# Swapping antibody side chains against a MerR family regulator

The target is a bacterial MerR family transcriptional regulator: MIRKERLPVLEGLVLEEDYSLTLRQICRICTVHTEHILELVEEGILEPTGTTVEQYRFRVDSLRRVQVSCRLQQDLGINLAGVALAVDLLEEIEQLRSRLGFEESD

The starting antibody Fv, with heavy (HC) and light (LC) chains each numbered sequentially: VH: QVQLKQSGAELMKPGASVKISCKATGYTFTFELIEWVKQRPGHGLEWIGEINLRTGFTNYNEKFKGKATLTADTSSNTAYMQLSSLTSEDSAVYYCARLSIILEDEEIFLPLDFWGQGTSVTVSS VL: DIQLTQSPASLSASVGETVTITCRASGNIDNELAWYQQKQGKSPQLLVYNANLLADGVPSRFSGSGSGTQYSLKINSLQPEDFGNYYCQHDYGTRYTFGGGTKLELK

A model of the two together, with the target as the first chain:
Amino acid sequence: MIRKERLPVLEGLVLEEDYSLTLRQICRICTVHTEHILELVEEGILEPTGTTVEQYRFRVDSLRRVQVSCRLQQDLGINLAGVALAVDLLEEIEQLRSRLGFEESD
Amino acid sequence: QVQLKQSGAELMKPGASVKISCKATGYTFTFELIEWVKQRPGHGLEWIGEINLRTGFTNYNEKFKGKATLTADTSSNTAYMQLSSLTSEDSAVYYCARLSIILEDEEIFLPLDFWGQGTSVTVSS
Amino acid sequence: DIQLTQSPASLSASVGETVTITCRASGNIDNELAWYQQKQGKSPQLLVYNANLLADGVPSRFSGSGSGTQYSLKINSLQPEDFGNYYCQHDYGTRYTFGGGTKLELK
Repeated sequence: MIRKERLPVLEGLVLEEDYSLTLRQICRICTVHTEHILELVEEGILEPTGTTVEQYRFRVDSLRRVQVSCRLQQDLGINLAGVALAVDLLEEIEQLRSRLGFEESD
Repeated sequence: QVQLKQSGAELMKPGASVKISCKATGYTFTFELIEWVKQRPGHGLEWIGEINLRTGFTNYNEKFKGKATLTADTSSNTAYMQLSSLTSEDSAVYYCARLSIILEDEEIFLPLDFWGQGTSVTVSS
Repeated sequence: DIQLTQSPASLSASVGETVTITCRASGNIDNELAWYQQKQGKSPQLLVYNANLLADGVPSRFSGSGSGTQYSLKINSLQPEDFGNYYCQHDYGTRYTFGGGTKLELK
């Protein structure tokens, strides 16, 4: 890609999966505190590469996971273990629907 | 085209307050942070703080807490900065700026790529 | 906070010359450094991000380099439109921090 693109985020944005975000970038894009992202990492909801917090790199699909996690916590008040399960199940549903040719849900 | 349009120049008296605006127009984004920067002759550029236009979340440079107050009007995509208790040290050009999202080499970059035209604030002494 | 020190503070050069501006960070910033050009009466414009990547539309005579704590902006074959002020800026793990600026003037 010769030209760099400006893309919308937090709306199910389609980005190439090989792009990565730093901890600061994911916090800014998602408008969340560092502590919240680190809790998602500790629970396994986010799986960055890197050995130190400063070296963390997050896949672009992490943006969706953060968005969904925040909505689940706010709307349902469930603990992080429940959020982890719900996020995994929601993504499995999306994957199955894509295989069947259904439109992706909002 | 993304554009940031700022309100016009202000001539103020010491001790007053001023509110300047920054309206985002052009391409519609979900990435909604607006950064504010002060430029005083001889002092270069200083970051004041940032605001998310959708959530109202703010983050301030500690130096500007109590001096600057950032607010937003989501319906008009407009950020505001209020400067209180003006002194001659507040005489400056104030810019709003916005991150771009650049995709390159399997990485995402968020540079301050979009800048408003600046708002000159002059505080008479 | 990690501070940025630019040098030189001012520089005189002729059209066609090659100049280099340096920016030293007080700690490692892992290439999270940008360069801006600001012409008189105008807003800053992004030239370089991530130390060495050119922003869209920036002529190839501009190049950035460096790593860790030492960074440079090089301008080959100066053009009349290149005179003005240049700032480095980092956002590594903290708020935005700008260097003191370098004024590039026509000799």

Nothing here is measured in an experiment: all structures and binding outcomes are computational predictions.

1. Following HC Phe114Tyr, LC Asp91Gln and LC Thr94Asp, how does the design compare with the starting antibody? It is predicted to bind comparably. The pose shifts, and LC Gln91 rests against target Arg24, which the aspartate only grazed. LC residue 94 trades a faint contact with target Arg24 for one with Arg28, while HC residue 114 loses its slight touch on target Arg6. The start remains the parent sequence, the best design so far, on which new swaps are made.

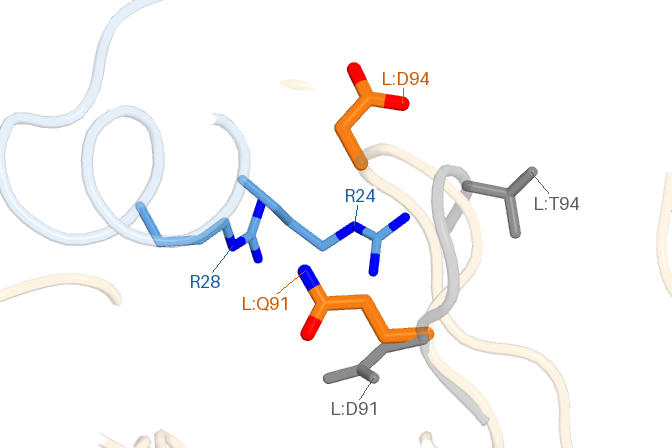
LC Thr94Asp and Asp91Gln near target Arg24 and Arg28, with the old binder laid onto the new pose (old side chains gray, new orange, target blue). In every panel, a dashed line is a polar contact in that particular model; the text follows the consensus of the predictions, so the two can differ.

2. Do HC Thr30Pro and Leu33Val improve complementarity at the interface? Yes, predicted binding improves greatly. HC Leu33 lay against target Arg28, whereas the shorter valine meets Ile29 in a shifted pose. HC residue 30 leaves target Val9 and only brushes Pro8 and Gln67. Nearby, HC Phe31 gains target Leu63, HC Asn52 hydrogen-bonds to the target Ile29 backbone, and HC Phe57 exchanges target His33 for Cys70. The loops may now sit better on a nonpolar patch, though neither swap can yet take the credit. Both carry forward.

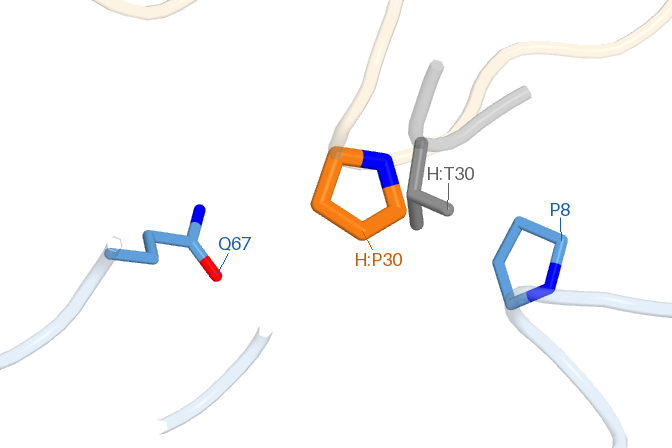
HC Thr30Pro near target Pro8 and Gln67, with the old binder laid onto the new pose.

3. Is HC Thr58Glu a help, a hindrance or neither? Neither, according to the prediction. Threonine and glutamate both just skim target Thr31, so the added charge seems to have little to act on. The parent sequence stays.

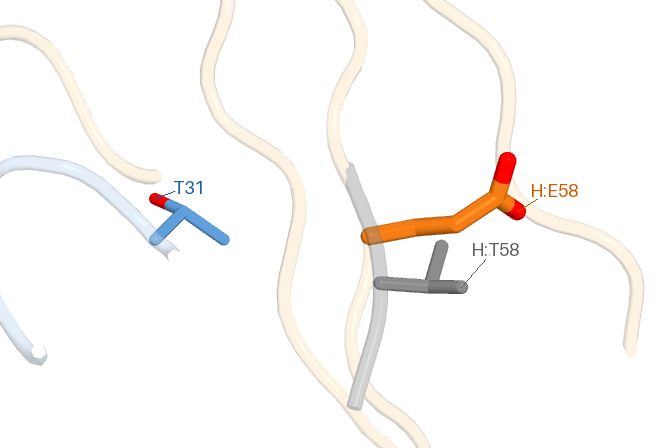
HC Thr58Glu beside target Thr31.

4. Would HC Ser100Arg count as an affinity-maturing swap? No, it erodes predicted affinity severely. The serine has no stable target contact, and the arginine design cannot be placed reliably on the target, so contacts offer no explanation. A long, charged side chain may disturb the third HC binding loop, CDR-H3. Serine is retained.

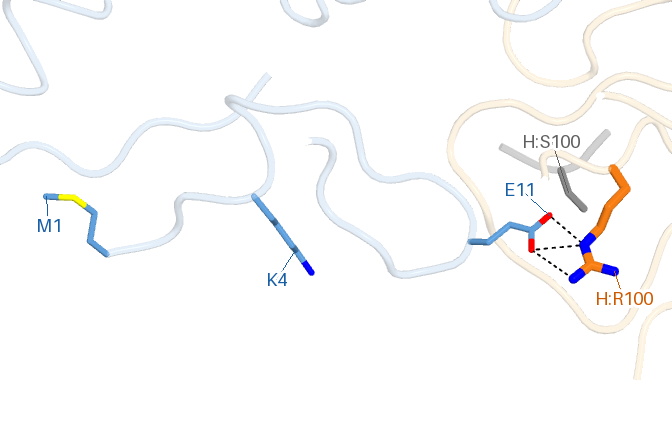
HC Ser100Arg with target Met1, Lys4 and Glu11.

5. Will the target be bound less tightly after HC Phe57Leu and Leu110Glu? Yes, far less tightly in the model. HC Leu57 keeps target Thr31 but loses Val32 and Cys70. HC Leu110 lay across target Gln25, Arg28 and Ile29, and the glutamate stays there, adding a hydrogen bond to Gln25 and a salt bridge to Arg28. Meanwhile, HC Asn52 loses its hydrogen bonds to target Ile29 and Thr31. The new polar bonds may not repay the cost of burying a charge, but the two swaps are confounded. Neither is kept.

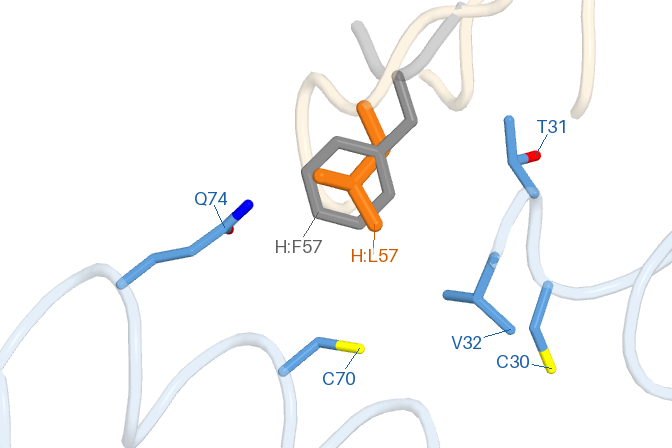
HC Phe57Leu with target Thr31, Val32 and Cys70.

6. Does binding drop in the HC Glu106Gly design? No, it is predicted to hold steady. Glycine removes a negative charge close to target Asp18 and preserves the backbone hydrogen bond to target Tyr19. It also gives up contact with Asp18, which may offset any relief from repulsion. The parent sequence is unchanged.

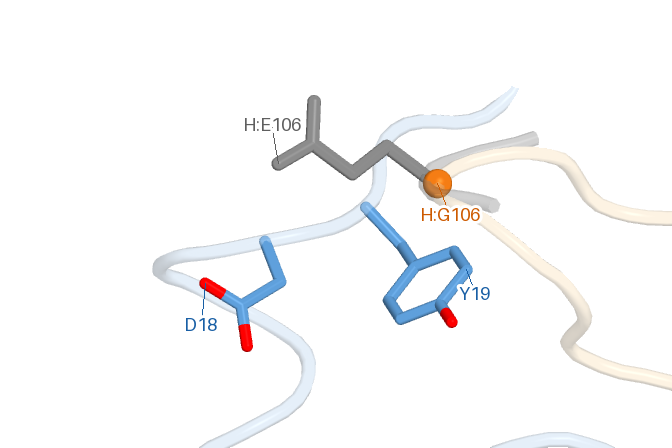
HC Glu106Gly beside target Asp18 and Tyr19.

7. After HC Tyr27Gly, Ser100Trp and Ile101Phe, how does the design compare with the parent sequence? Its computed binding is much worse. The pose moves, with HC Trp100 reaching target Glu5 and Arg6, while HC Phe101 keeps target Ile29 but loses Leu7. HC residue 27 has no lasting contact either way. A second large replacement for HC Ser100 hints that bulk is unwelcome there, although the other swaps may contribute. All three are discarded.

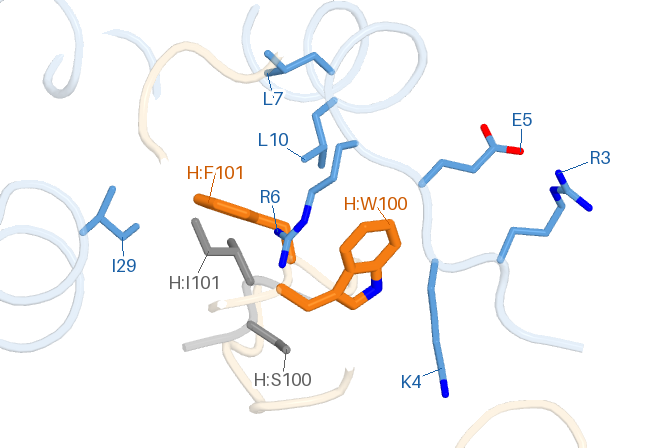
HC Ile101Phe and Ser100Trp with target Glu5, Arg6, Leu7 and Ile29.

8. Do HC Asp105Asn, HC Leu110Ile and LC Gly93Asn improve the fit? No, modelled binding is essentially unchanged. HC Ile110 covers target Gln25, Arg28 and Ile29 as leucine did, and the other two positions shed only marginal contacts. Target Arg28 gains a salt bridge to HC Glu35 and contact with HC Glu50 but loses LC Asp91, perhaps an even trade. The parent sequence stands.

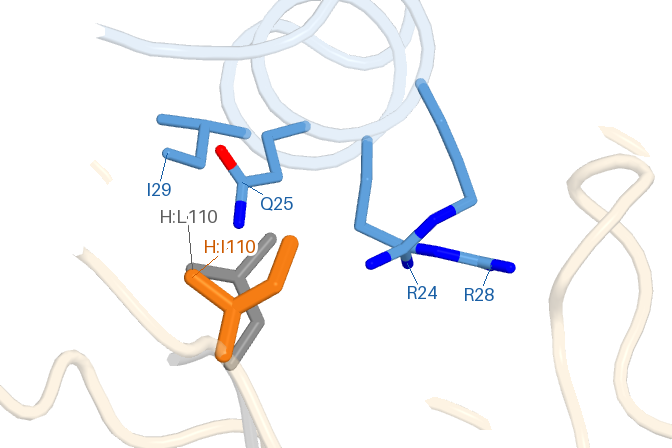
HC Leu110Ile with target Gln25, Arg28 and Ile29.

9. What is the verdict on HC Phe31Tyr, HC Asp113Glu and LC Thr94Ser: help, hindrance or neither? A help, by prediction. HC Tyr31 keeps the ring's contacts with target Ile29, Leu63 and Gln67, adds Leu7, and hydrogen-bonds to the Arg64 backbone. HC Glu113, one carbon longer than aspartate, reaches a salt bridge with target Arg6. LC residue 94 remains out of steady contact. Elsewhere, LC Tyr49 gains a hydrogen bond to target Lys4 while HC Asn52 loses one to target Thr31. Either HC swap could explain the gain, and all three enter the parent sequence.

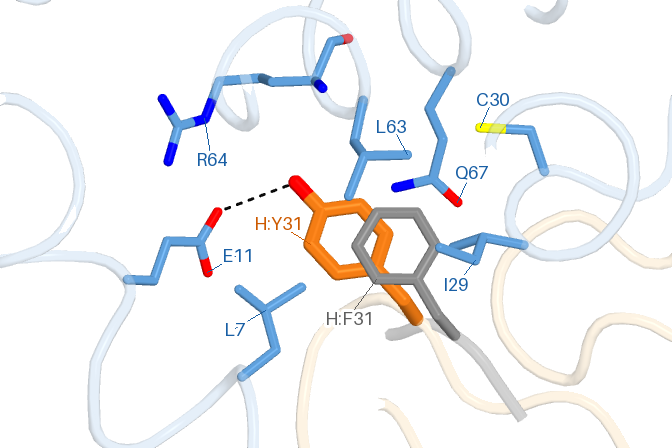
HC Phe31Tyr among target Leu7, Ile29, Leu63, Arg64 and Gln67.

10. Would HC Phe57Leu alone mature affinity? Yes, computed affinity rises, and the swap carries forward. Leucine holds target Thr31 and Cys70 while releasing Val32. Losing a contact does not explain a gain, though a smaller side chain may settle more easily here. The result points to HC Leu110Glu as the likely problem in design 5, with the caveat that the parent sequence has since changed.

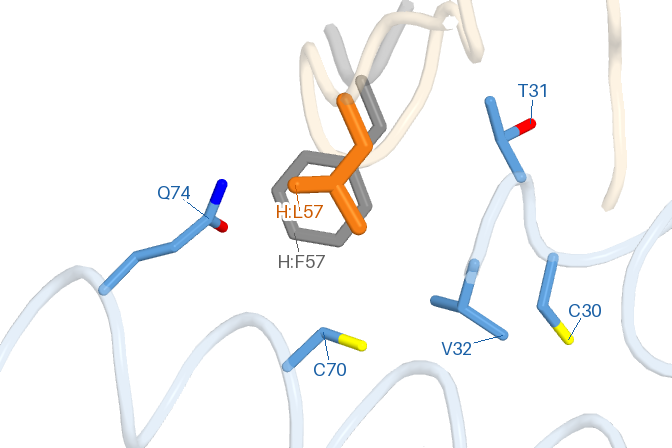
HC Phe57Leu near target Thr31, Val32 and Cys70.

11. Will the target be held less tightly after LC Glu32Val? No, about equally tightly in the prediction. The salt bridge to target Arg24 gives way to valine resting against that residue, and the backbones of LC Gly93 and Ser94 gain hydrogen bonds to target Arg28. These may compensate, or the bridge may be worth little. The parent sequence keeps glutamate.

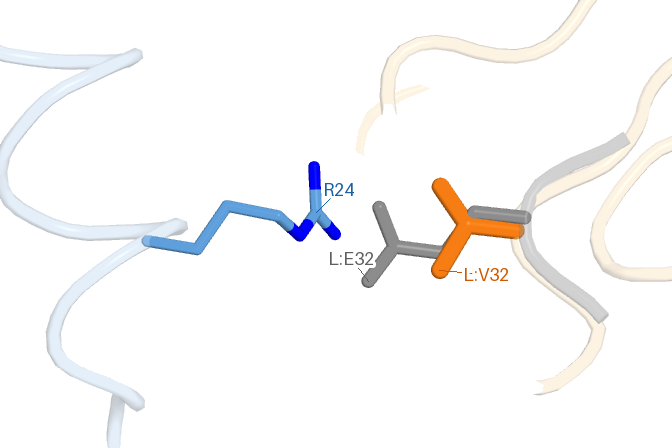
LC Glu32Val beside target Arg24.

12. Consider HC Phe29Ser, Glu104Asp and Glu106Gly together: does binding drop? No, modelled binding holds steady. HC Ser29 still meets target Pro8, and HC Asp104 keeps target Lys4 but loses Ile2. HC Gly106 removes the like charge near target Asp18 and makes a backbone hydrogen bond to Tyr19. HC Tyr27 also gains hydrogen bonds to the target backbone at Pro8 and Val9, without evident net benefit. None of the swaps is adopted.

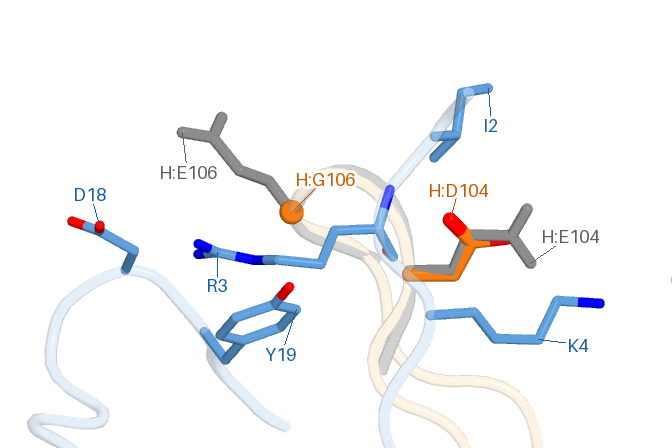
HC Glu104Asp and Glu106Gly with target Ile2, Lys4, Asp18 and Tyr19.

13. Following HC Val33Leu, how does binding compare with that of the parent sequence? It is predicted to be far worse. Valine sits against target Ile29, whereas leucine, despite its extra carbon, only grazes Arg28, Ile29 and Thr31. This reversal isolates one swap from design 2 and shows that valine matters in the current parent sequence, probably because its compact shape lets the surfaces close together. Valine stays.

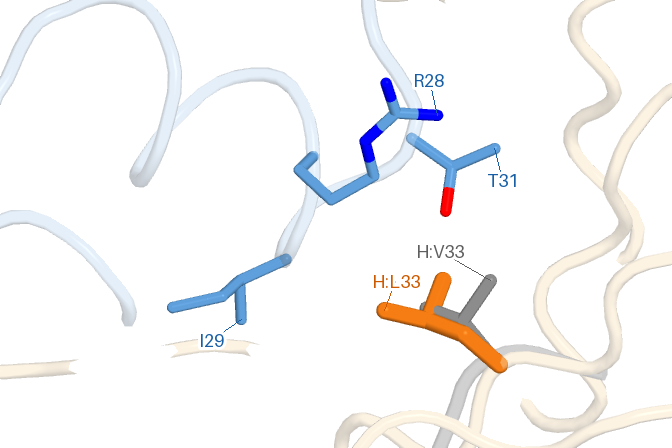
HC Val33Leu with target Arg28, Ile29 and Thr31.

14. Does pairing HC Glu106Gly with LC Glu32Val improve complementarity? No, expected binding is about the same. HC Gly106 sheds the charge near target Asp18 and only brushes that residue and Tyr19. LC Val32 again leans on target Arg24 in place of the salt bridge, and the LC backbone bonds to target Arg28 reappear. Two individually neutral swaps remain neutral together, and neither is kept.

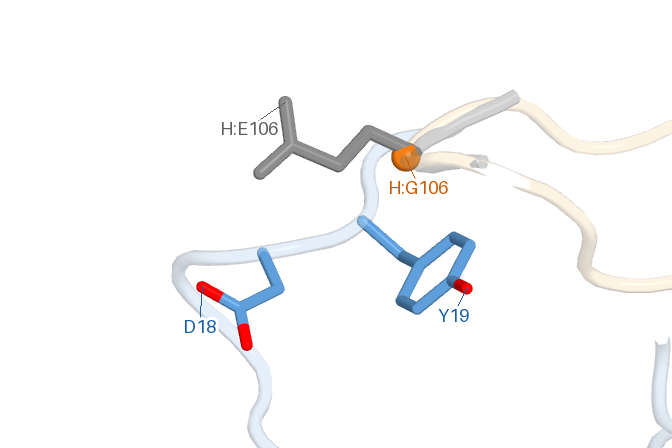
HC Glu106Gly near target Asp18 and Tyr19.

15. Are HC Asn52Gln and Glu104Asp a help, a hindrance or neither? Neither, really, as computed. HC Gln52 loses the hydrogen bond to the target Ile29 backbone but touches Cys30 as well as Thr31. HC Asp104 again keeps target Lys4 and releases Ile2. The hydrogen bond thus looks replaceable, and the parent sequence stays as it is.

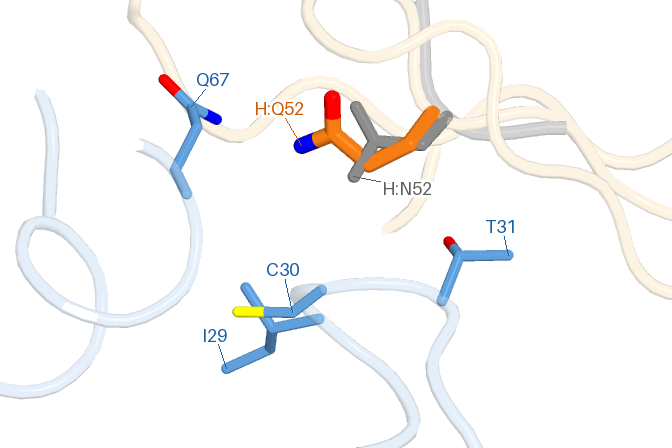
HC Asn52Gln with target Ile29, Cys30 and Thr31.

16. Is HC Phe29Ser an affinity-maturing swap on its own? No, predicted affinity stays flat. Serine contacts target Pro8 as phenylalanine did, and HC Pro30 now joins it there. The aromatic ring appears dispensable, but the swap is not carried forward.

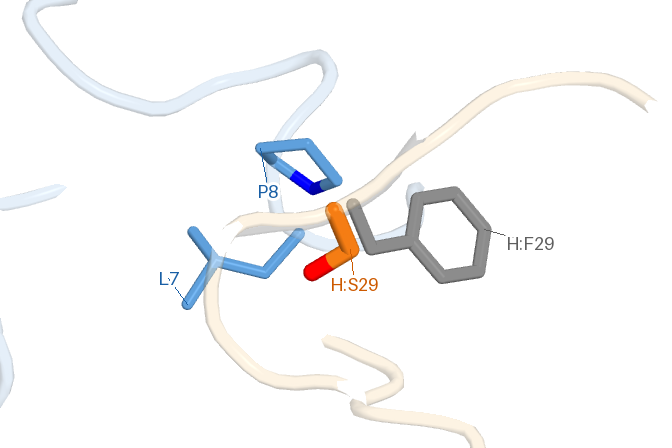
HC Phe29Ser beside target Leu7 and Pro8.

17. Will the target be bound less tightly after HC Arg54Ser, Ile101Glu and Asp105Tyr? Yes, the prediction is for much looser binding. In the parent sequence, HC Arg54 contacts target Gln67 and HC Asp105 contacts target Ile2. HC Ile101 lies against target Leu7 and Ile29, pairing backbones with Leu7. The new design has no dependable pose, so its contacts are unknown. A charge between those nonpolar residues is a plausible culprit, though it is never tested alone. The swaps are dropped.

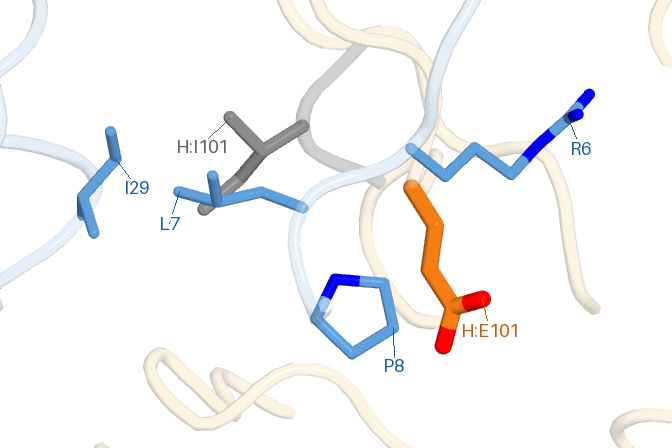
HC Ile101Glu, laid onto the earlier design's pose, with target Arg6, Leu7, Pro8 and Ile29.

The best overall is design 10, predicted to bind far better than the start and modelled with a confident interface. It carries HC Thr30Pro, Phe31Tyr, Leu33Val, Phe57Leu and Asp113Glu, plus LC Thr94Ser.

Its sequence is: VH: QVQLKQSGAELMKPGASVKISCKATGYTFPYEVIEWVKQRPGHGLEWIGEINLRTGLTNYNEKFKGKATLTADTSSNTAYMQLSSLTSEDSAVYYCARLSIILEDEEIFLPLEFWGQGTSVTVSS VL: DIQLTQSPASLSASVGETVTITCRASGNIDNELAWYQQKQGKSPQLLVYNANLLADGVPSRFSGSGSGTQYSLKINSLQPEDFGNYYCQHDYGSRYTFGGGTKLELK

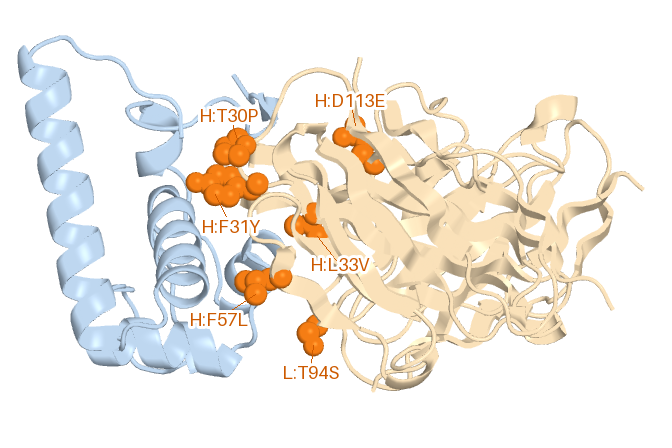
The final complex, with the target pale blue, the binder pale orange and side chains that differ from the start as orange spheres.

The predictions favor well-sized nonpolar side chains around target Leu7 and Ile29. The clearest evidence is at HC 33, where valine far outperforms leucine, and at HC 57, where leucine beats phenylalanine against nearby target Thr31 and Cys70. HC Ile101, Leu103, Ile108 and Leu110 extend the nonpolar surface, with isoleucine also tolerated at 110, and the backbones of HC 101 and 103 pair with target Leu7 and Glu5.

Around this core, the models favor HC Tyr31, whose ring covers the patch while it hydrogen-bonds to the target Arg64 backbone, and HC Glu113 opposite target Arg6, although these arrive together. LC Asp56 meets target Lys4 and Arg6, and LC Asp91 meets target Arg28. The swaps tried at HC 29, 58 and 106 and at LC 32 make little predicted difference.

The predictions argue against extra bulk at HC 33, large side chains at HC 100 and, less certainly, negative charge at HC 101 or 110. At the center of this interface, they favor a snug nonpolar fit over added size or charge.